# Fitting an antibody to a charged patch on a LuxR-type domain

A protein surface rich in lysine and arginine poses an awkward chemical problem. Its charges can pair with acidic side chains, but water competes for every such pairing, and the hydrocarbon between the charges needs partners of another kind. The target here, an HTH LuxR-type domain-containing protein from Bacteroidota, presents such a patch across its helices and loops. The binder is an antibody Fv. Every structure and binding outcome below is computed, and none is measured.

Target sequence: MYTGRYWVHLNMHHIPFSAPSVIVFNQRELMILNMIAEGLTNKEIGEKVFSSKRTVDSIRISMLRKSKSRNTAALIACSFRLGILT

Starting antibody: VH: EVQLEESGPELVRPGTSVKISCKASGYTFTDHTIGWVKQRPGHGFEWIGDILIGDGIVTNNEKFRGKAILTADTSSSTAYMQLSSLTSEDSAVYFCARLHRGTDALDYWGQGTSVTVSS VL: DIVLTQAAFSNPVTLGASASISCRSSKSLVDDDGDTWLYWYLQKPGQSPQLLIYQVSNLYSGAPDRFSGSGSGTDFTLRISRVEAEDVGVYYCAQELNLPLTFGGGTKLEIK

A model of the two together, with the target as the first chain:
């Protein structure tokens, strides 16, 4: 199963992993995720992707739900640990 | 030119369902959001919900949760709203409208779909 | 929910005169960044609504330049300089600060 550029459901090292759904971020979500990791605000991200800050916030909330992250810091940490961000 | 074309009028019985279509043209469908708005004669507008097409993100007015289901088909550039368990309170004109990704304004509206729920 | 209040009717206006339409919000429409989420729409008889003004005072490119918007916080005004026959219809304010998105009850503009 392949779920993005470099993030997959990992069983290579026999690491136990609770049964959340496979996380799939589209190209726009990945671009926004990188900008969040660089510390940009919703307003600054919106300017770069030609979208309102409300649209950016909706995408951020969707990514939190998909990753089961409590907040943006958890989303970013999870993304680095799983190799979605490098 | 941006256009939103809705499906035709519906005359339906209580307790049934109806699915309204909204075909978009003249812009990149996946770049914007489609919102749905209810208008009853002599009443104002009620926002039902919207769908951010490119990401598939649906935002619902809690009043319409369970009543309205919003979907889209990007291959046909068409958004849909399904209304279920119809009652006379659902008799209205239903508009789809484009919510512009940059301004959050409803800048283009469909012509409206009349739904009449009769005994 | 944020309630937007509009009078149901404006005073009838003479062609070429100015008109003003008011909208009052039950709470401030200003967000943490200082942006204000108030919009104006016109529904002409038998037609779909059309956007006039976004975010208080920004004229939509498809709207005539005799329309202008102003206001702050909770009190907003749509102004029409030199009213024309085509301006007849119902004017709605709308807010997008908080979900659910809500509309005013509409103000009918009449030409005498």
């Amino acid at each position: 199963m392949y779920t993005g550029r470099y993030w997959v459901h990992l069983n290579m090292h026999h690491i136990p992993f609770s049964a959340p759904s496979v996380i799939v971020f589209n190209q726009r979500e990945l671009m926004i995720l990188n900008m969040i990791a660089e510390g940009l605000t919703n307003k600054e991200i919106g300017e770069k992707v030609f979208s309102s800050k409300r649209t950016v916030d909706s995408i951020r909330i969707s990514m939190l739900r998909k990753s089961k992250s409590r907040n943006t810091a958890a989303l970013i940490a999870c993304s680095f640990r799983l190799g979605i961000l490098t | 030119e941006v256009q939103l074309e809705e499906s035709g009028p519906e005359l339906v019985r209580p307790g049934t369902s109806v699915k309204i279509s909204c075909k978009a043209s003249g812009y990149t469908f996946t770049d914007h959001t489609i919102g749905w708005v209810k208008q009853r004669p002599g009443h104002g507008f009620e926002w039902i919900g919207d769908i951010l097409i490119g990401d598939g993100i649906v935002t619902n007015n809690e009043k319409f949760r369970g009543k309205a289901i919003l979907t889209a088909d990007t291959s046909s550039s068409t958004a849909y709203m399904q209304l279920s368990s119809l009652t006379s309170e659902d008799s209205a004109v239903y508009f789809c409208a484009r919510l512009h990704r940059g301004t959050d304004a409803l800048d283009y509206w469909g012509q409206g779909t009349s739904v009449t729920v009769s005994s | 929910d944020i309630v937007l209040t509009q009078a149901a009717f404006s005073n009838p206006v003479t062609l070429g005169a100015s008109a003003s339409i008011s909208c009052r919000s039950s709470k401030s429409l200003v967000d943490d960044d200082g942006d204000t989420w108030l919009y104006w729409y016109l529904q002409k008889p038998g037609q779909s609504p059309q956007l006039l003004i976004y975010q208080v005072s920004n004229l939509y490119s498809g709207a005539p330049d005799r329309f202008s918007g102003s206001g702050s916080g909770t009190d907003f005004t749509l102004r029409i300089s030199r009213v024309e026959a085509e301006d007849v219809g119902v004017y709605y304010c709308a807010q997008e600060l908080n979900l659910p998105l809500t509309f005013g009850g509409g103000t009918k503009l009449e030409i005498k």

Numbering is sequential along each chain, not by an antibody scheme. Antibody residues carry VH or VL, and residues without a chain label belong to the target.

In the starting model, CDR-H2 lies against Arg28, Thr55 and Ile59, while CDR-H3 follows the loop from Phe50 to Ser52. The aspartates of CDR-L1 gather around Lys53, and CDR-L3 meets Arg54. Each round edits the current lead, initially this antibody, and is judged against it.

## The loops facing the basic residues

Round 1 changes VH glycine 54 to valine and VL glutamate 96 to leucine, and predicted binding is about the same. VH Val54, like the glycine, only grazes Arg28. VL Leu96 gives up a salt bridge and a backbone hydrogen bond to Arg54, which suggests that these are dispensable, unless the valine compensates. The starting antibody remains the lead.

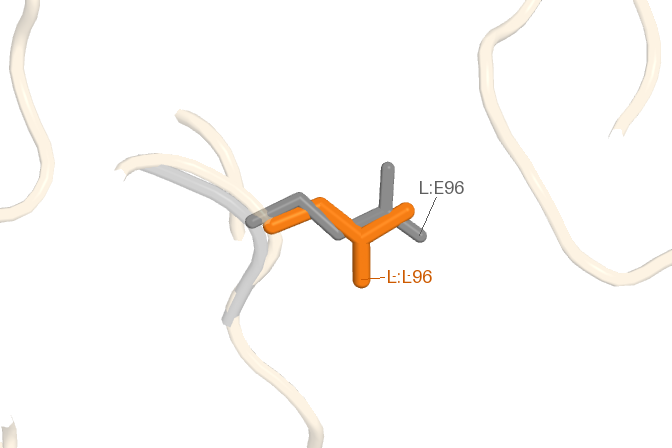
VL glutamate 96 to leucine, with the old binder overlaid on the new pose and no target residue near enough to draw; close-ups show old side chains in gray, new ones in orange and target residues in blue. Dashes in these pictures mark polar contacts in a single prediction; only those that persist from model to model count as bonds in the text.

In round 2, VH leucine 52 to aspartate gives a predicted loss. The leucine rests against Thr55 and Ile59, where a carboxylate would probably shed water without finding a countercharge. The variant has no reliable pose to confirm this, and it is dropped.

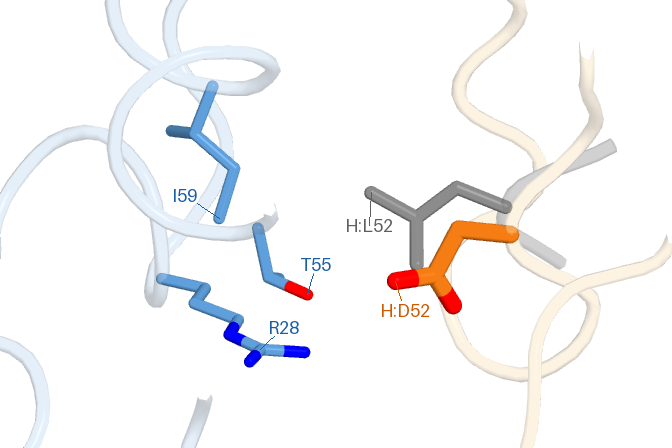
VH leucine 52 to aspartate, with target Arg28, Thr55 and Ile59.

Round 3 turns VL aspartate 33 to glutamine, for a predicted loss. The salt bridge to Lys53 disappears, and the neutral amide leans on Thr41 instead, apparently a poor exchange. The aspartate stays.

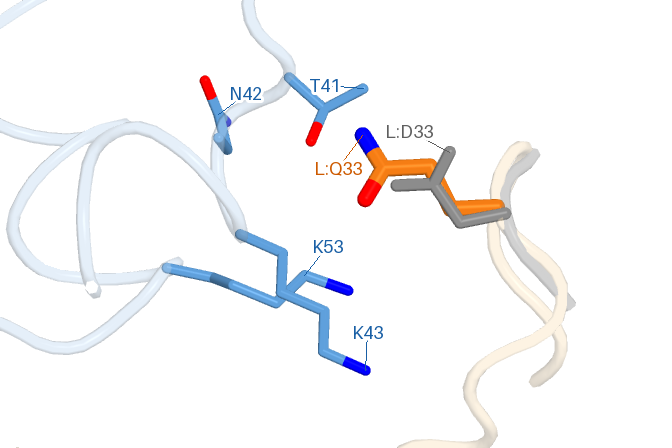
VL aspartate 33 to glutamine, with the old binder overlaid on the new pose, beside target Thr41, Asn42, Lys43 and Lys53.

Round 4 pairs VH glycine 54 to glutamate with VH aspartate 55 to glutamate, and the result is a predicted gain. VH Glu54 forms a salt bridge with Arg28, which the glycine only brushed. VH Glu55 keeps its own bridge to Arg28 and lies along Glu29 and Ile59, though the hydrogen bond to Asn26 lapses. Extra charge and longer reach could both help, and their shares cannot be separated. Both edits enter the current lead.

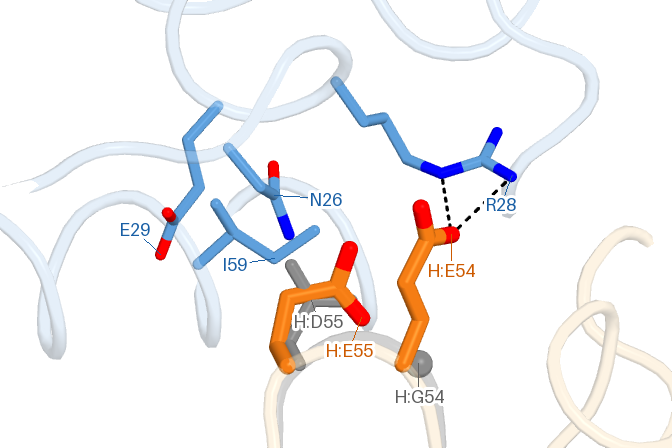
VH glycine 54 to glutamate and VH aspartate 55 to glutamate, with target Asn26, Arg28, Glu29 and Ile59.

## CDR-H2 alongside the light chain

Round 5 combines VH leucine 52 to arginine, VH glutamate 54 to glycine and VL aspartate 31 to asparagine. The predicted loss is large. VH Arg52 still touches Thr55 but leaves Ile59, VH Gly54 cannot pair with Arg28, and VL Asn31 lets go of Lys53. All three edits make the antibody more positive opposite a basic surface, a plausible shared cause. None is kept.

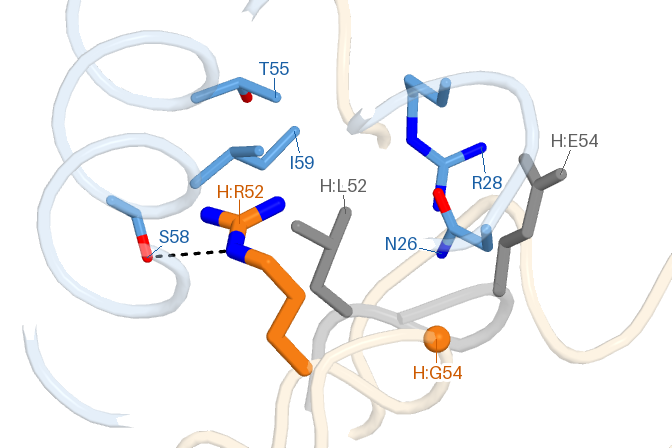
VH leucine 52 to arginine and VH glutamate 54 to glycine, with target Asn26, Arg28, Thr55, Ser58 and Ile59.

For round 6, the edits are VH glutamate 54 to threonine, VL aspartate 31 to tryptophan and VL glutamate 96 to tyrosine, and a large predicted loss follows. The original acids paired with Arg28, Lys53 and Arg54, respectively. Lost charge or added bulk could be responsible, but no dependable pose emerges to tell them apart. The lead is unchanged.

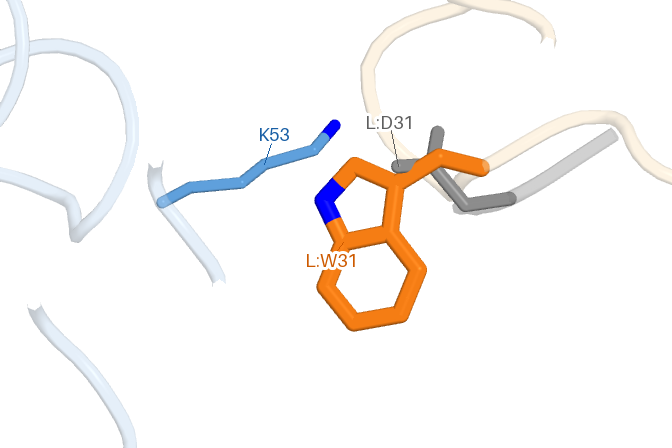
VL aspartate 31 to tryptophan, with the variant overlaid on the earlier design's pose, beside target Lys53.

Round 7 takes VH leucine 52 to phenylalanine and VL aspartate 33 to glutamate, again with a large predicted loss. The leucine sat on Thr55 and Ile59, while the aspartate touched Lys43 and paired with Lys53. Both edits preserve chemical character while adding size, so fit may matter, although the new pose is too uncertain to locate the trouble. Both are discarded.

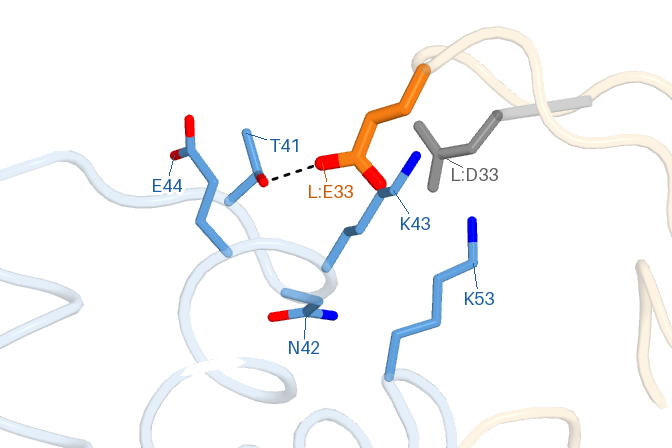
VL aspartate 33 to glutamate, with target Thr41, Asn42, Lys43, Glu44 and Lys53.

## CDR-H3 and the surrounding loops

In round 8, VH glycine 102 to phenylalanine brings a predicted gain. The glycine only skimmed the target loop, whereas the ring settles against Phe50 and Ser51, probably covering surface that had gone unused. Next door, VH Arg101 now hydrogen-bonds to the backbone of Val49 and Phe50, and farther off VH Glu55 bonds to Asn26. The phenylalanine joins the current lead.

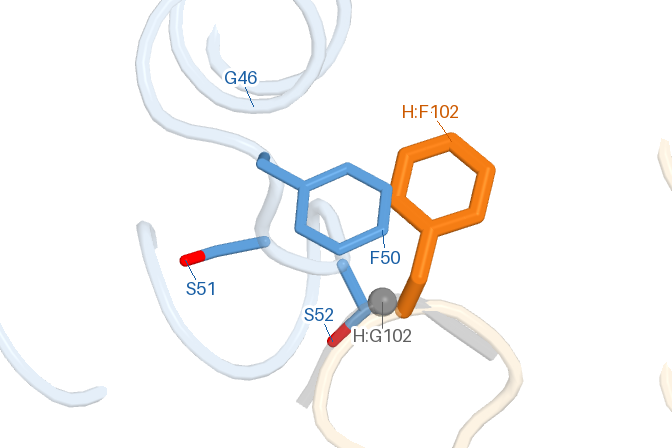
VH glycine 102 to phenylalanine, with target Gly46, Phe50, Ser51 and Ser52.

Round 9 introduces VH histidine 100 to glutamate, VL tyrosine 60 to histidine and VL glutamate 96 to isoleucine, with no clear predicted change. The first two positions make no lasting target contact before or after. VL Ile96 abandons the bonds to Arg54, another sign that this salt bridge may contribute little. The edits are not carried forward.

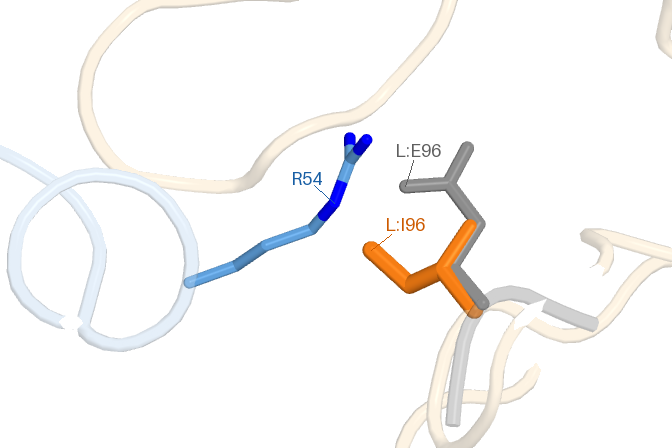
VL glutamate 96 to isoleucine, with target Arg54.

Round 10 changes VH glutamate 55 to aspartate, VH threonine 59 to valine and VH arginine 101 to lysine, producing a predicted loss. VH Asp55 still bonds to Asn26 and Arg28 but no longer lies against Glu29 and Ile59. VH Val59 makes firmer contact with Ser58. VH Lys101 retains the main-chain bond to Ser52 but loses the hydrogen bonds to Val49, Phe50 and Ser51, perhaps because an amine cannot span partners as a guanidinium group does. No single edit can be blamed, and the lead stands.

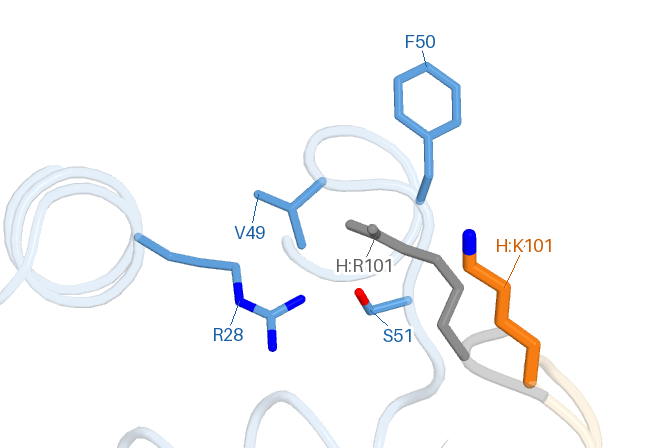
VH arginine 101 to lysine, with target Arg28, Val49, Phe50 and Ser51.

## The heavy-chain loops and their margins

With VH glutamate 55 to glutamine, round 11 yields a predicted loss. The amide hydrogen-bonds to Glu29 and touches Ile59 and Ser62, but gives up Asn26 and Arg28. VH Asp31 picks up Arg28, while VH Leu52 and VH Ile57 slip off Ile59. Because glutamine is nearly the same shape, the charge probably helps seat this loop. The glutamate is retained.

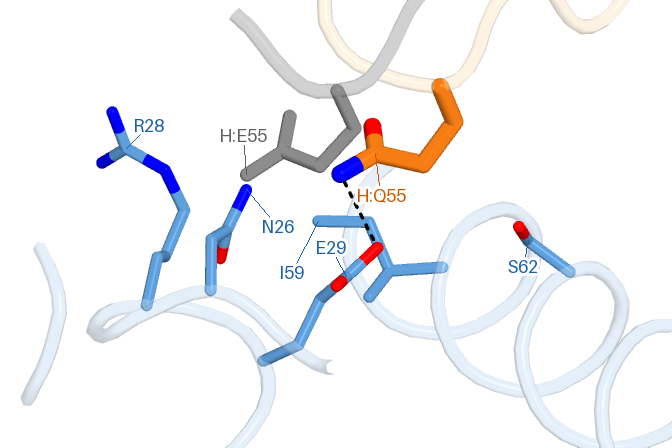
VH glutamate 55 to glutamine, with target Asn26, Arg28, Glu29, Ile59 and Ser62.

Round 12 tests VH threonine 103 to aspartate with VL tyrosine 60 to histidine, and predicted binding holds level. Neither position engages the target consistently in either form, so the lead carries on without them.

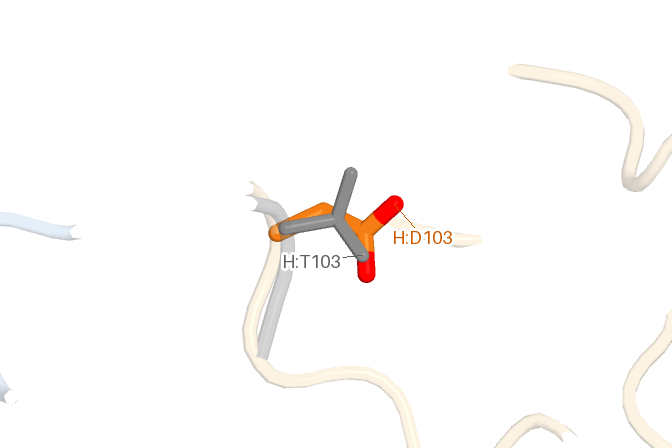
VH threonine 103 to aspartate, with no target residue near enough to draw.

In round 13, VH glutamate 55 to isoleucine causes a large predicted loss. Isoleucine still rests on Glu29 and Ile59 but cannot bond to Asn26 or Arg28. Nonpolar contact alone seems insufficient here, and the edit is dropped.

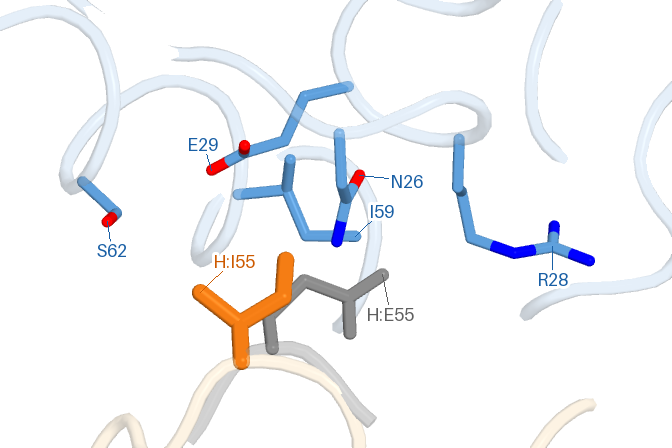
VH glutamate 55 to isoleucine, with target Asn26, Arg28, Glu29, Ile59 and Ser62.

Round 14 makes VH threonine 103 to aspartate on its own, for neither a predicted gain nor a loss. Like the threonine, the acid finds no steady partner, suggesting that negative charge must be well placed to help. The lead keeps its threonine.

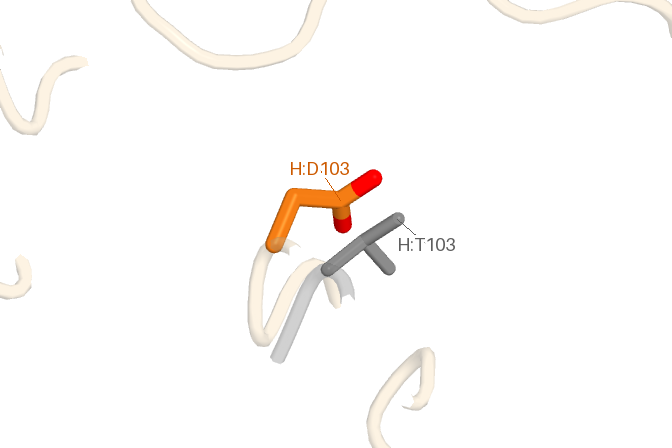
VH threonine 103 to aspartate as a single edit, with no target residue in drawing range.

Round 15 joins VH glutamate 55 to serine, VH arginine 101 to tyrosine and VL aspartate 33 to glutamate, and the outcome is a large predicted loss. VH Ser55 loses hold of the target. VH Tyr101 lies on Phe50 and keeps the main-chain bond to Ser52, but lacks the arginine's other hydrogen bonds. VL Glu33 preserves the contacts with Lys43 and Lys53 and adds a bond to Thr41. The missing VH contacts are the likelier cause, though none is isolated. The variant is set aside.

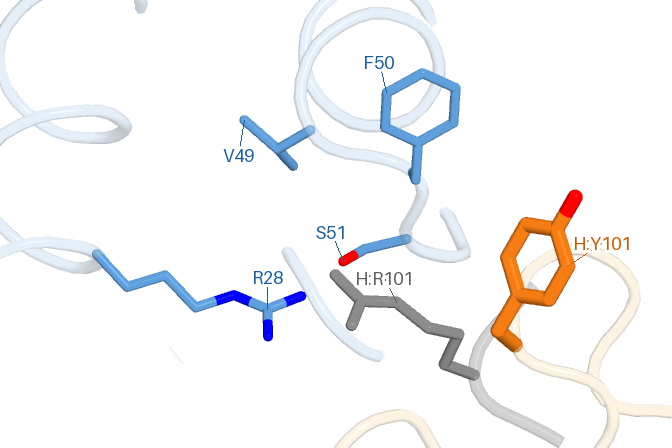
VH arginine 101 to tyrosine, with target Arg28, Val49, Phe50 and Ser51.

## CDR-L3 and Arg54

Round 16 changes VL glutamate 96 to isoleucine, VL leucine 97 to glutamine and VL proline 100 to isoleucine, giving a predicted gain. VL Ile96 trades the polar bonds to Arg54 for close packing against it. VL Gln97 loses the leucine's faint touch on Arg54, and VL position 100 stays out of steady contact. Meanwhile, VL Leu99 lies against Arg54 and bonds to it through the backbone, and VH Asp104 also closes in. Removing the proline may let the loop resettle, but the credit belongs to the set, especially as VL Ile96 brought no predicted gain in round 9. All three edits are kept.

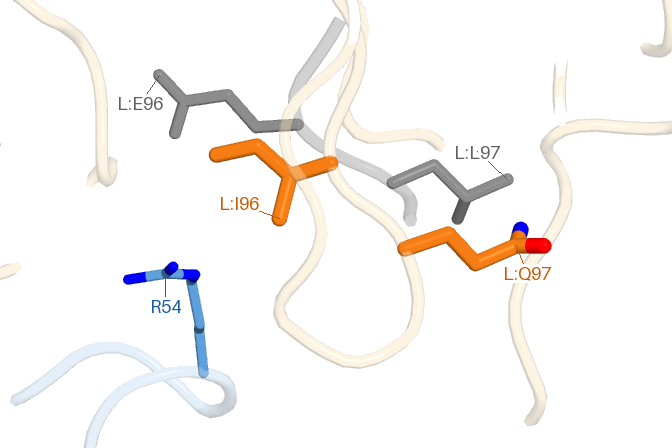
VL glutamate 96 to isoleucine and VL leucine 97 to glutamine, with target Arg54.

## The assembled interface

The best design overall combines rounds 4, 8 and 16. It has a confidently modelled interface and a large predicted gain over the start.

Final antibody: VH: EVQLEESGPELVRPGTSVKISCKASGYTFTDHTIGWVKQRPGHGFEWIGDILIEEGIVTNNEKFRGKAILTADTSSSTAYMQLSSLTSEDSAVYFCARLHRFTDALDYWGQGTSVTVSS VL: DIVLTQAAFSNPVTLGASASISCRSSKSLVDDDGDTWLYWYLQKPGQSPQLLIYQVSNLYSGAPDRFSGSGSGTDFTLRISRVEAEDVGVYYCAQIQNLILTFGGGTKLEIK

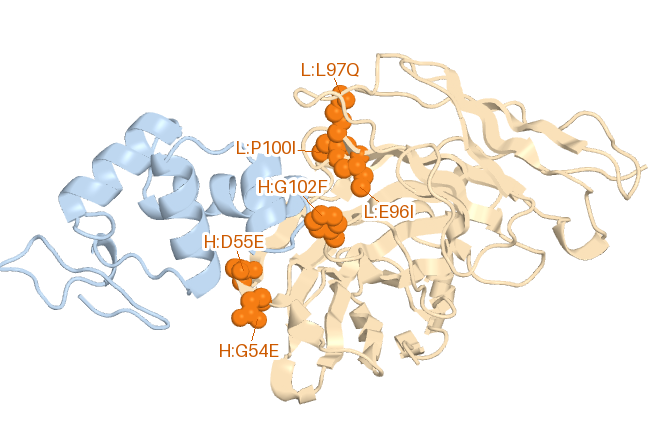
The whole final complex, with the target in pale blue, the binder in pale orange and side chains that differ from the start as orange spheres.

## What the target wants

The predictions favor well-placed acids around a fitted nonpolar center. VH position 55 does best with glutamate, which bonds to Arg28 and Asn26 while reaching Ile59. Neutral replacements there all accompany predicted losses. The case for VH Glu54 is less certain, since its salt bridge is absent from the final model. On the light chain, VL Asp31, VL Asp33 and VL Asp35 supply the charge for Lys53 and Lys43.

Between these regions, VH Leu52 and VH Ile57 cover the helix around Ile59, and every variant with a charged or aromatic residue at VH position 52 fares worse. The Phe50 loop favors an aromatic ring at VH position 102 and hydrogen bonds from VH Arg101, with VH Asp104 bonding to Ser52. Arg54 accepts nonpolar neighbors in VL Ile96 and VL Leu99, while VH Asp50 provides its countercharge in the final model.

The predictions argue against stripping the acids that face Arg28 and Lys53 or reshaping the leucine on Ile59, and they show no reward for adding charge where it has no partner.